# Shaping a minibinder for gamma-glutamylcyclotransferase

The target is gamma-glutamylcyclotransferase, an enzyme from the bacterium Novosphingobium. The site of interest spans helices and neighboring loops, mixing small alanines and larger hydrophobic side chains with many acidic ones.

Target sequence: MRFFLYGTLLAGSGNGVATDLHRKLAPGSPAEARGSLFAVPDPDGWYPALMHDPEGGPVRGVMHETLPPFSEADLAALDAYEGADYVRAEIPVEDGGLTFMAHAWVWAGALPSGAEPVPDGDFAAFLMRRGLRGFGFAG

Starting minibinder, 81 residues: SPDFFIAALFRLLRRFERRRTMGNAERTYAKLQRLLEVLEKNRDRMPEDTADRLISALRGRLERIRRALEEFRRQEEERSQ

In silico complex, binder last:
Amino acid sequence: MRFFLYGTLLAGSGNGVATDLHRKLAPGSPAEARGSLFAVPDPDGWYPALMHDPEGGPVRGVMHETLPPFSEADLAALDAYEGADYVRAEIPVEDGGLTFMAHAWVWAGALPSGAEPVPDGDFAAFLMRRGLRGFGFAG
Amino acid sequence: SPDFFIAALFRLLRRFERRRTMGNAERTYAKLQRLLEVLEKNRDRMPEDTADRLISALRGRLERIRRALEEFRRQEEERSQ
Repeated sequence: MRFFLYGTLLAGSGNGVATDLHRKLAPGSPAEARGSLFAVPDPDGWYPALMHDPEGGPVRGVMHETLPPFSEADLAALDAYEGADYVRAEIPVEDGGLTFMAHAWVWAGALPSGAEPVPDGDFAAFLMRRGLRGFGFAG
Repeated sequence: SPDFFIAALFRLLRRFERRRTMGNAERTYAKLQRLLEVLEKNRDRMPEDTADRLISALRGRLERIRRALEEFRRQEEERSQ
């Protein structure tokens, strides 16, 4: 199974769920999706909202294959962890001029008040530039 | 190393303290109901006492969300009068 990660589930994010998830993923390959990226503030840290749009701008992330076993239960737990603001969809992702279909958690509704655009599509860089913590940092 | 499914469930269950809108609560309920169904099908992947605790915790959370949804509906009905 193939995932496109672009936010707090990236390797090295400091998110505890990400740490556990990456034990079940093969090494990643840098990749890009199409759409608009926003950063959403929260008391527990910032998290990203990908508005998928095939005609949109670049959104930077990492593509991973799952390592066996990756079960229906693992997937259901991850879907529930991502919560009600996201829906999992297969979207086209580009790597080195090639297109792959990958599962990504994309924003499901209206953006909350205080959401900020991330024009370069790089959520990790947004956090670094601003000195911000991502959602679920250290736990 | 712990199974990701189990670890993610424990982290999810510790995190339930967020405020909810009606739409958010409805989507959360659907995702947790699916998770409960999958957990029940996969009880044999974990020790029996662990499965029972997780199932009980998920059912408790689903019940609290169901009550919250009933309260949202009651408030909406009152605003329509």

All structures and binding effects described here are computed, not measured. Each candidate makes one or more swaps in the parent sequence, the best binder so far.

## The starting contacts of helices 1 and 2

What happens when Phe4His, Arg15Met, Arg18Phe and Lys31Tyr are combined?

Prediction: The modelled interface deteriorates sharply. In the parent sequence, Phe4 rests against the target's Val17, Leu21 and Leu78, Arg18 pairs with target Asp42 and Asp44, and Arg15 and Lys31 hydrogen-bond to the target backbone. The candidate has no reliable placement. Losing three positive charges beside an acidic surface may contribute, but no swap is isolated.

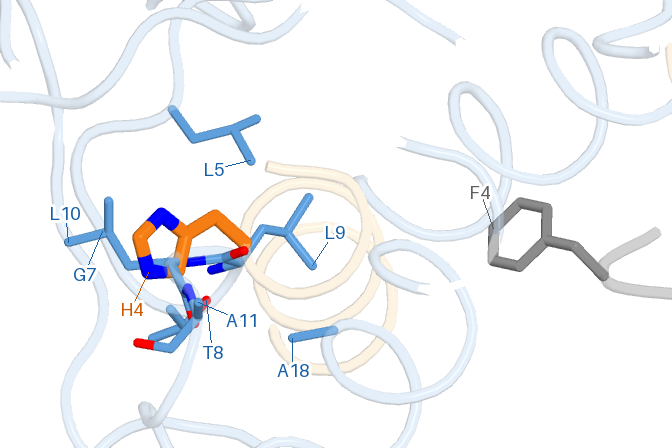
Phe4His laid onto the parent's pose, with the old side chain gray, the new one orange and target residues, including Leu5, Leu9 and Leu10, blue. The close-ups each come from a single predicted structure, whose polar contacts are dashed; the text counts only contacts that most of the models share.

How do Asp3Arg, Phe4His, Arg18Trp and Asn24Ser fare together?

Prediction: Predicted affinity falls steeply, and the binding geometry becomes uncertain. Asp3Arg could relieve repulsion from target Asp74. Any such benefit seems outweighed by the other swaps, which affect the binder's hydrophobic Phe4 contacts, its Arg18 salt bridges and Asn24's contact with target Ala84.

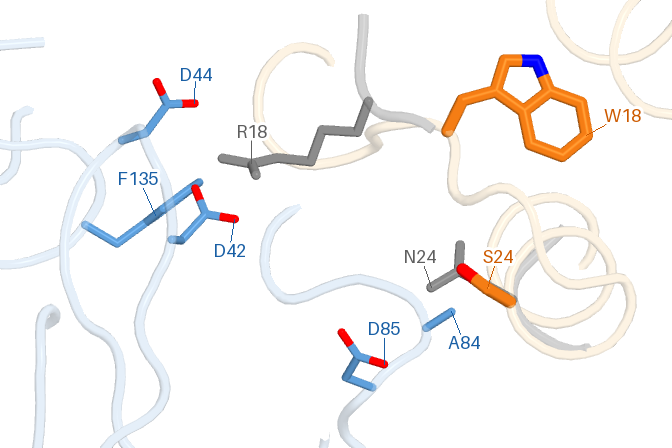
Arg18Trp and Asn24Ser on the parent's pose, with target Asp42, Asp44, Ala84, Asp85 and Phe135.

What does Arg34Ala do alone?

Prediction: It is computed to be unfavorable. Arg34, on binder helix 2, has no persistent target contact at this stage, and the candidate cannot be placed confidently. The contacts do not explain this result.

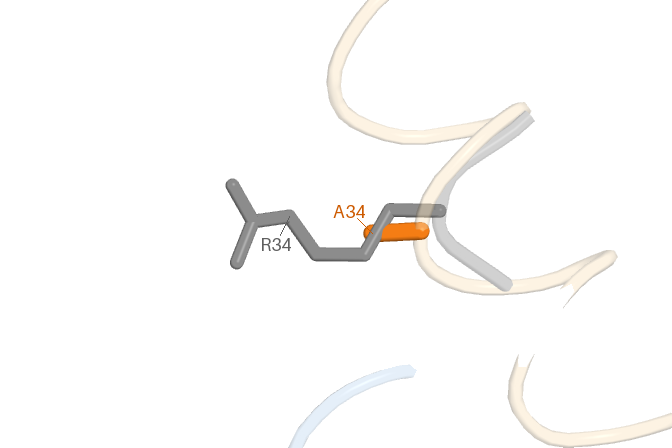
Arg34Ala, with no target residue close enough to draw.

What about Phe5Asp with Arg45Glu?

Prediction: The pair is expected to reduce affinity greatly. Binder Phe5 lies against target Ala73, Asp74 and Ala77, while Arg45, in a binder loop, has no steady partner. No dependable pose emerges, plausibly because an aromatic ring gives way to a negative charge beside an aspartate.

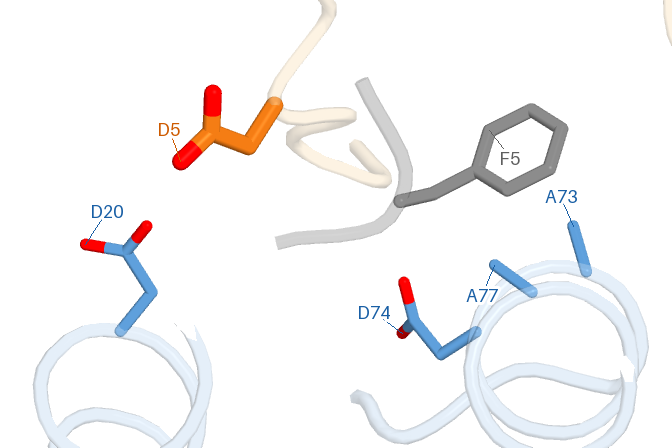
Phe5Asp on the parent's pose, with target Asp20, Ala73, Asp74 and Ala77.

Where do Phe4Ile, Arg15Tyr, Arg18Ile and Arg27Val lead?

Prediction: Predicted affinity falls a long way, with no trustworthy pose. Besides changing three contact residues on helix 1, this candidate removes Arg27, which hydrogen-bonds to the backbone of target Ala84. Valine's side chain cannot do that, though any of the four swaps may be responsible.

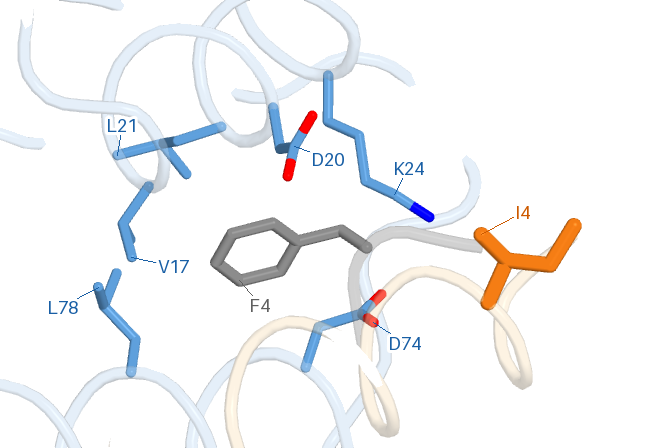
Phe4Ile on the parent's pose, with target residues including Val17, Leu21 and Leu78.

What follows from Arg18Glu and Lys31Asn?

Prediction: The modelled interface deteriorates, and the binder's position is unclear. Glutamate would probably repel target Asp42 and Asp44. Asparagine may be too short to replace the lysine's hydrogen bonds to the backbone of target Asp79, Gly83 and Tyr86. The starting design remains the parent sequence.

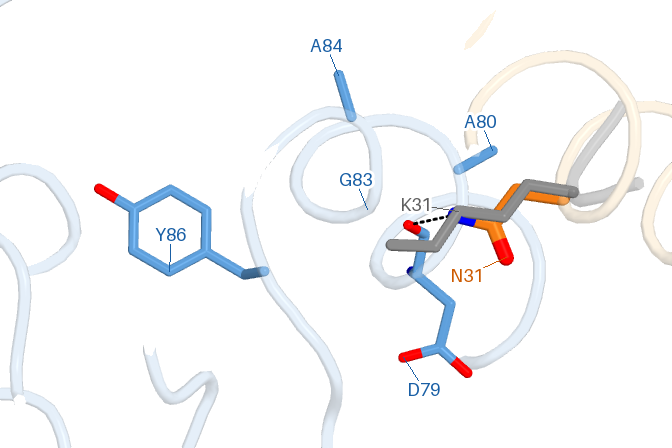
Lys31Asn with target Asp79, Ala80, Gly83, Ala84 and Tyr86.

## Around the target's Tyr81 and Ala84

How does the binder respond to Arg11Asn and Phe16Tyr?

Prediction: The modelled interface improves greatly. On helix 1, Arg11 trades its salt bridge with target Asp20 for an asparagine that touches target Tyr81 and hydrogen-bonds to its backbone. The binder shifts, bringing its Ala8 against target Ala77 and Tyr81 and its Asp3 away from target Asp74.

Binder position 16 has no steady target contact before or after, so Asn11 is the likelier cause, although it is not tested alone. Both swaps enter the parent sequence.

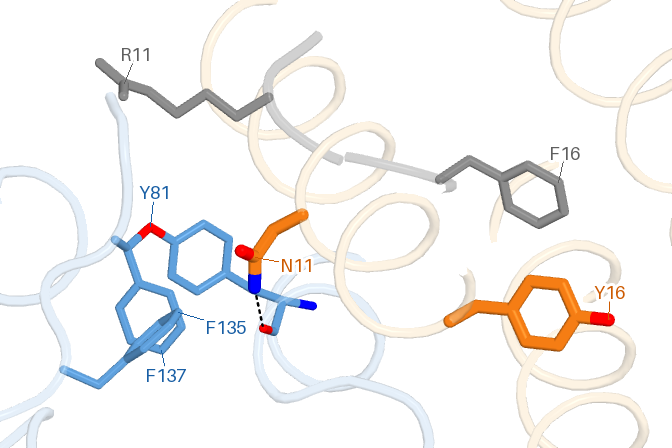
Arg11Asn and Phe16Tyr, with the old binder laid onto the new pose, alongside target Tyr81, Phe135 and Phe137.

What is the effect of Asn24Thr?

Prediction: Predicted affinity rises. This helix 2 position keeps its contact with target Ala84 but loses a hydrogen bond to target Asp85. Threonine's methyl group may suit the alanine, though the contacts offer no clear explanation. Thr24 is carried forward.

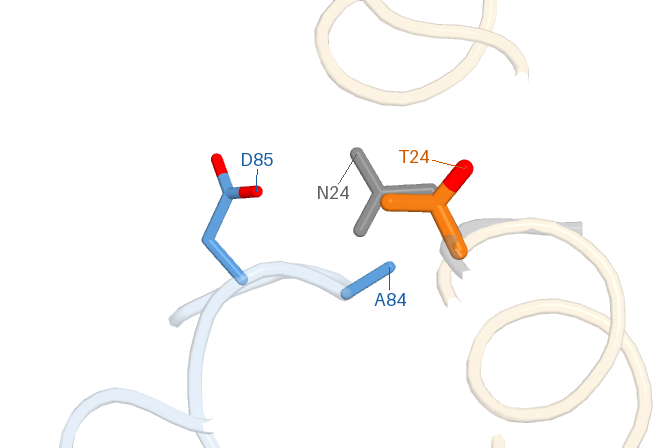
Asn24Thr with target Ala84 and Asp85.

## The hydrophobic patch facing helix 1

What comes of pairing Phe4His with Arg34Asn?

Prediction: The combination is computed to be unfavorable. In the current parent sequence, Phe4 touches target Val17, Ala77, Leu78 and Tyr81, and Arg34 forms a salt bridge with target Glu72. Histidine instead hydrogen-bonds to target Asp20, while asparagine only grazes target Ala76. Either the lost hydrophobic packing or the lost charge pair could account for the drop.

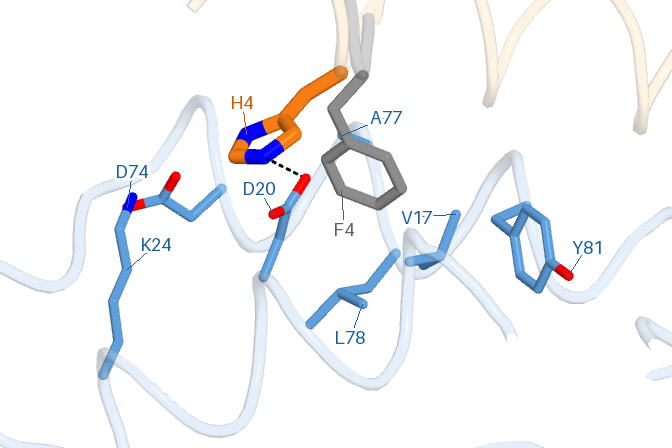
Phe4His with target residues including Val17, Asp20, Leu78 and Tyr81.

And Phe4Met by itself?

Prediction: Predicted affinity is essentially unchanged. Methionine keeps contact with target Ala77 and Leu78, exchanging Val17 and Tyr81 for Asp20. A flexible hydrophobic chain apparently can stand in for the ring, but the parent sequence retains Phe4.

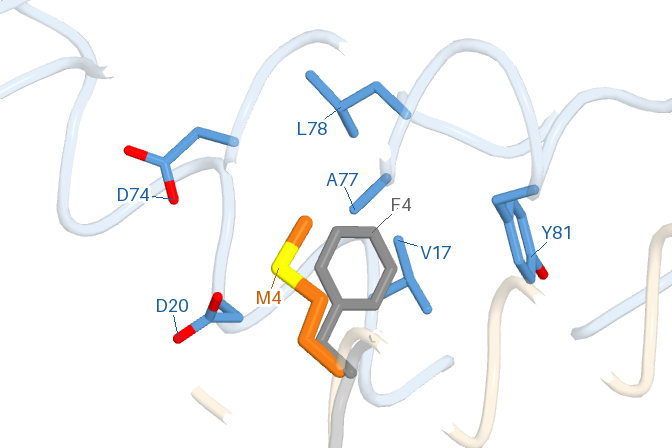
Phe4Met with target residues including Asp20, Ala77 and Leu78.

## The target's acidic loops

What does Arg14Asn bring?

Prediction: The modelled interface holds about level. Asparagine gives up a salt bridge from helix 1 to target Asp44 and finds no replacement. That bridge may be dispensable because binder Arg18 can reach the same aspartate. The swap is not kept.

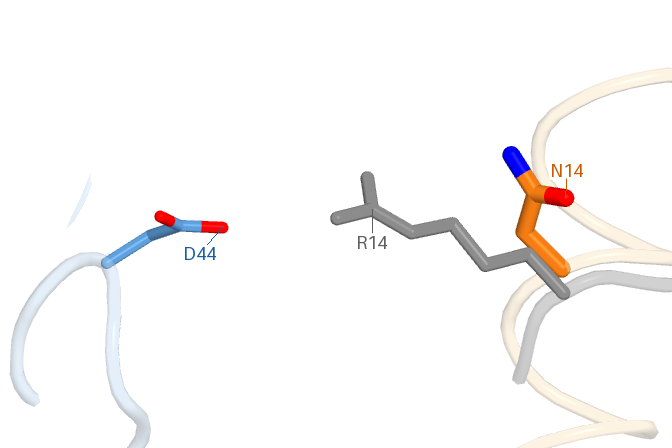
Arg14Asn with target Asp44.

How does Arg19Met fare?

Prediction: It is expected to reduce affinity sharply. From the loop after helix 1, Arg19 pairs with target Asp85 and touches target Pro112. Methionine holds neither, and the binder shifts, pulling its Ala8 off target Ala77 and Tyr81. This salt bridge may help position the whole helix.

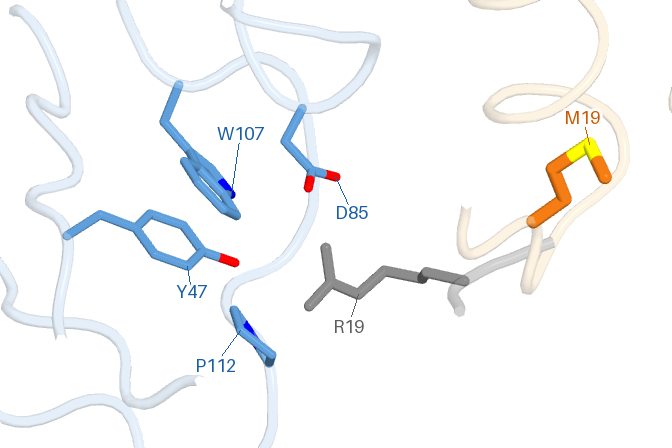
Arg19Met with target Tyr47, Asp85, Trp107 and Pro112.

What happens with Arg15Leu?

Prediction: Predicted affinity falls. Arg15, on helix 1, lies against target Tyr47, hydrogen-bonds to it and pairs with target Asp85. Leucine merely brushes the target's Tyr81, Glu82, Gly83 and Phe135, suggesting that this position needs reach and polar bonding. The arginine stays.

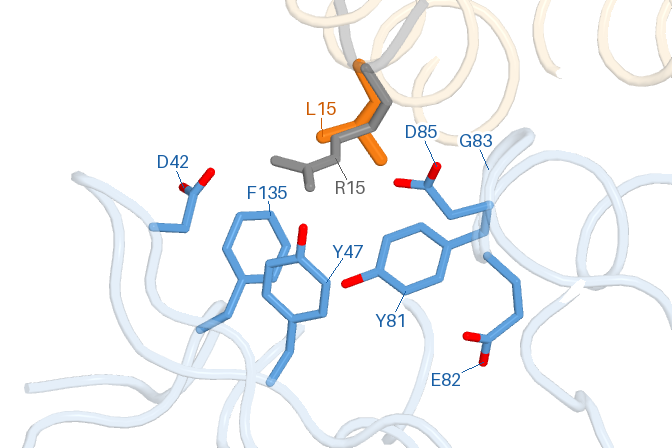
Arg15Leu with target residues including Tyr47, Tyr81, Asp85 and Phe135.

## Along the target's alanine-rich helix

What is the outcome of Leu12Asn?

Prediction: The modelled interface deteriorates greatly. Leu12, on helix 1, covers target Ala80 and Gly83. Asparagine instead meets target Val17 and Tyr81 in a shifted pose, where binder Phe4 loses hydrophobic contacts. The small alanine and glycine probably leave a surface better covered by a nonpolar side chain.

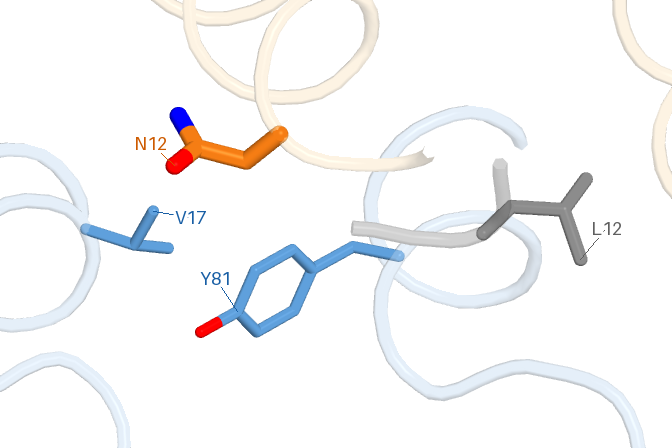
Leu12Asn, with the old binder laid onto the new pose, alongside target Val17 and Tyr81.

How do Asn11Val, Leu12Tyr, Arg19Leu and Val38Leu behave together?

Prediction: The set is computed to be strongly unfavorable. The pose moves, and the binder loses both Asn11's hydrogen bond to target Tyr81 and Arg19's bridge to target Asp85. On helix 2, Leu38 still touches target Glu72 and Ala73. The loss of Arg19 might suffice, as with methionine, but the effects are entangled.

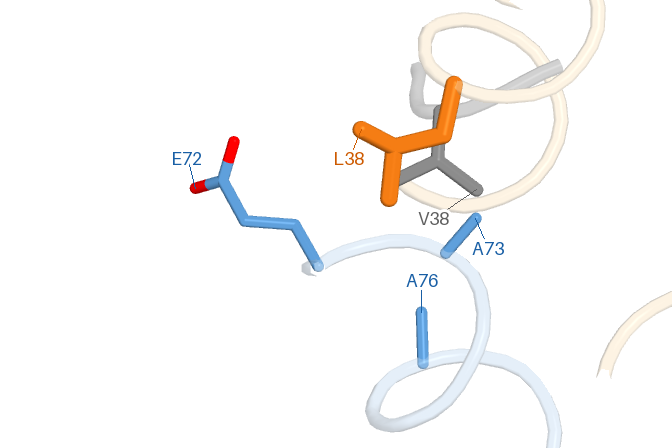
Val38Leu with target Glu72, Ala73 and Ala76.

What about Lys31Met with Arg34His?

Prediction: Predicted affinity falls steeply. Methionine rests on target Gly83 and Ala84 but cannot donate lysine's hydrogen bonds. Histidine keeps contact with target Ala76 but drops the bridge to target Glu72. Helix 2 seems to depend on one or both of these polar attachments, and the parent sequence stands.

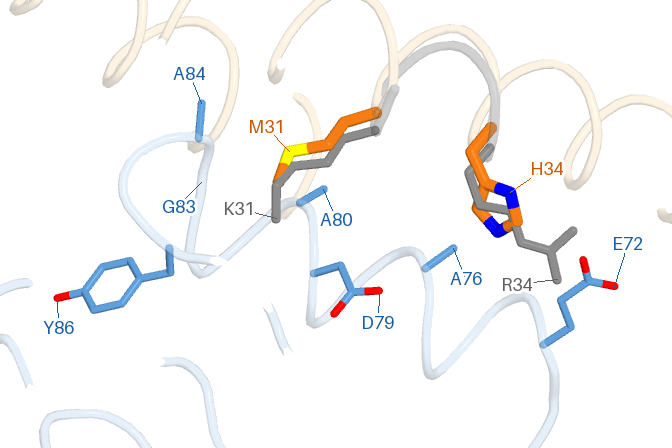
Lys31Met and Arg34His with target residues including Glu72, Asp79, Gly83 and Tyr86.

Where do Phe4Met, Ala8Gly, Ala57Asp and Leu69Ile lead?

Prediction: Together they are expected to enhance affinity, and all four are kept. Met4 contacts target Asp20, Asp74, Ala77 and Leu78, while Gly8 only skims the surface that alanine packed against. Binder Ser1 gains a backbone hydrogen bond to target Asp74, although binder Asp3 now sits near the like charge of target Asp20.

Positions 57 and 69, on binder helix 3, have no steady target contact. Since Phe4Met alone is neutral, the gain probably involves another swap, but the contacts do not reveal which.

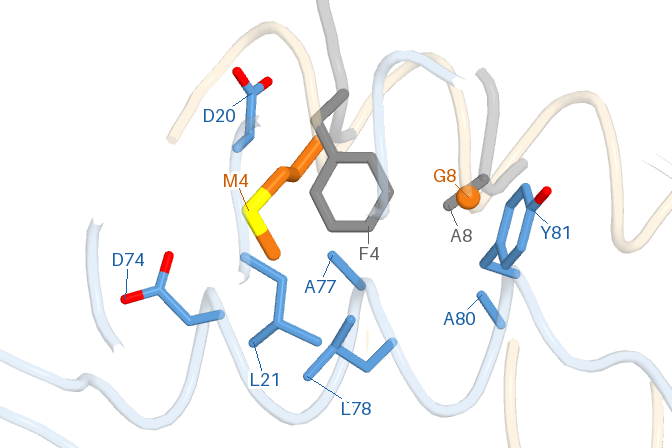
Phe4Met and Ala8Gly with target residues including Asp20, Asp74, Ala77, Leu78 and Tyr81.

## The whole interface

This last candidate is the best overall, with a modelled interface that is confident and far better than the starting one. It carries Phe4Met, Ala8Gly, Arg11Asn, Phe16Tyr, Asn24Thr, Ala57Asp and Leu69Ile.

Final sequence: SPDMFIAGLFNLLRRYERRRTMGTAERTYAKLQRLLEVLEKNRDRMPEDTADRLISDLRGRLERIRRAIEEFRRQEEERSQ

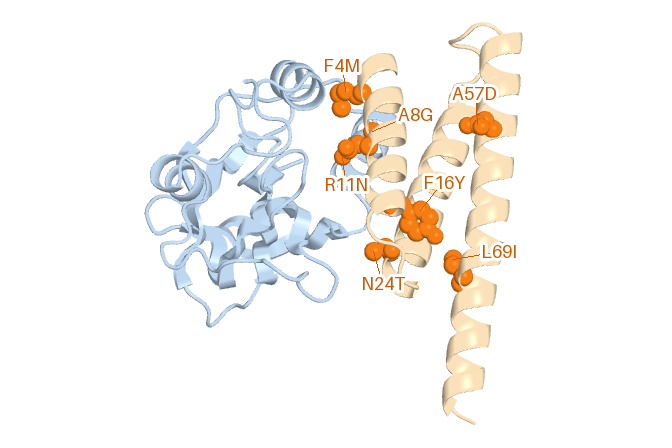
The final complex, with the target pale blue, the binder pale orange and side chains that differ from the start as orange spheres.

Against the target's helices, the predictions favor hydrophobic binder residues: phenylalanine or methionine at position 4 and leucine at 12. They also favor asparagine at 11, introduced alongside Tyr16, to bond with the backbone of target Tyr81, and threonine at 24 beside target Ala84.

Toward the acidic loops, they favor arginine at binder positions 15 and especially 19, both paired with target Asp85, whereas the arginine at 14 appears optional. Keeping the binder's Arg18 for its salt bridges and Lys31 for its bonds to the target backbone looks sensible, though that evidence comes from combined swaps. Every candidate lacking Arg34 also fares worse, even though its contact comes and goes.

The predictions argue against a small polar residue at binder position 12, nonpolar replacements at 15 or 19 and, less certainly, histidine at 4 or acidic side chains at 5 and 18.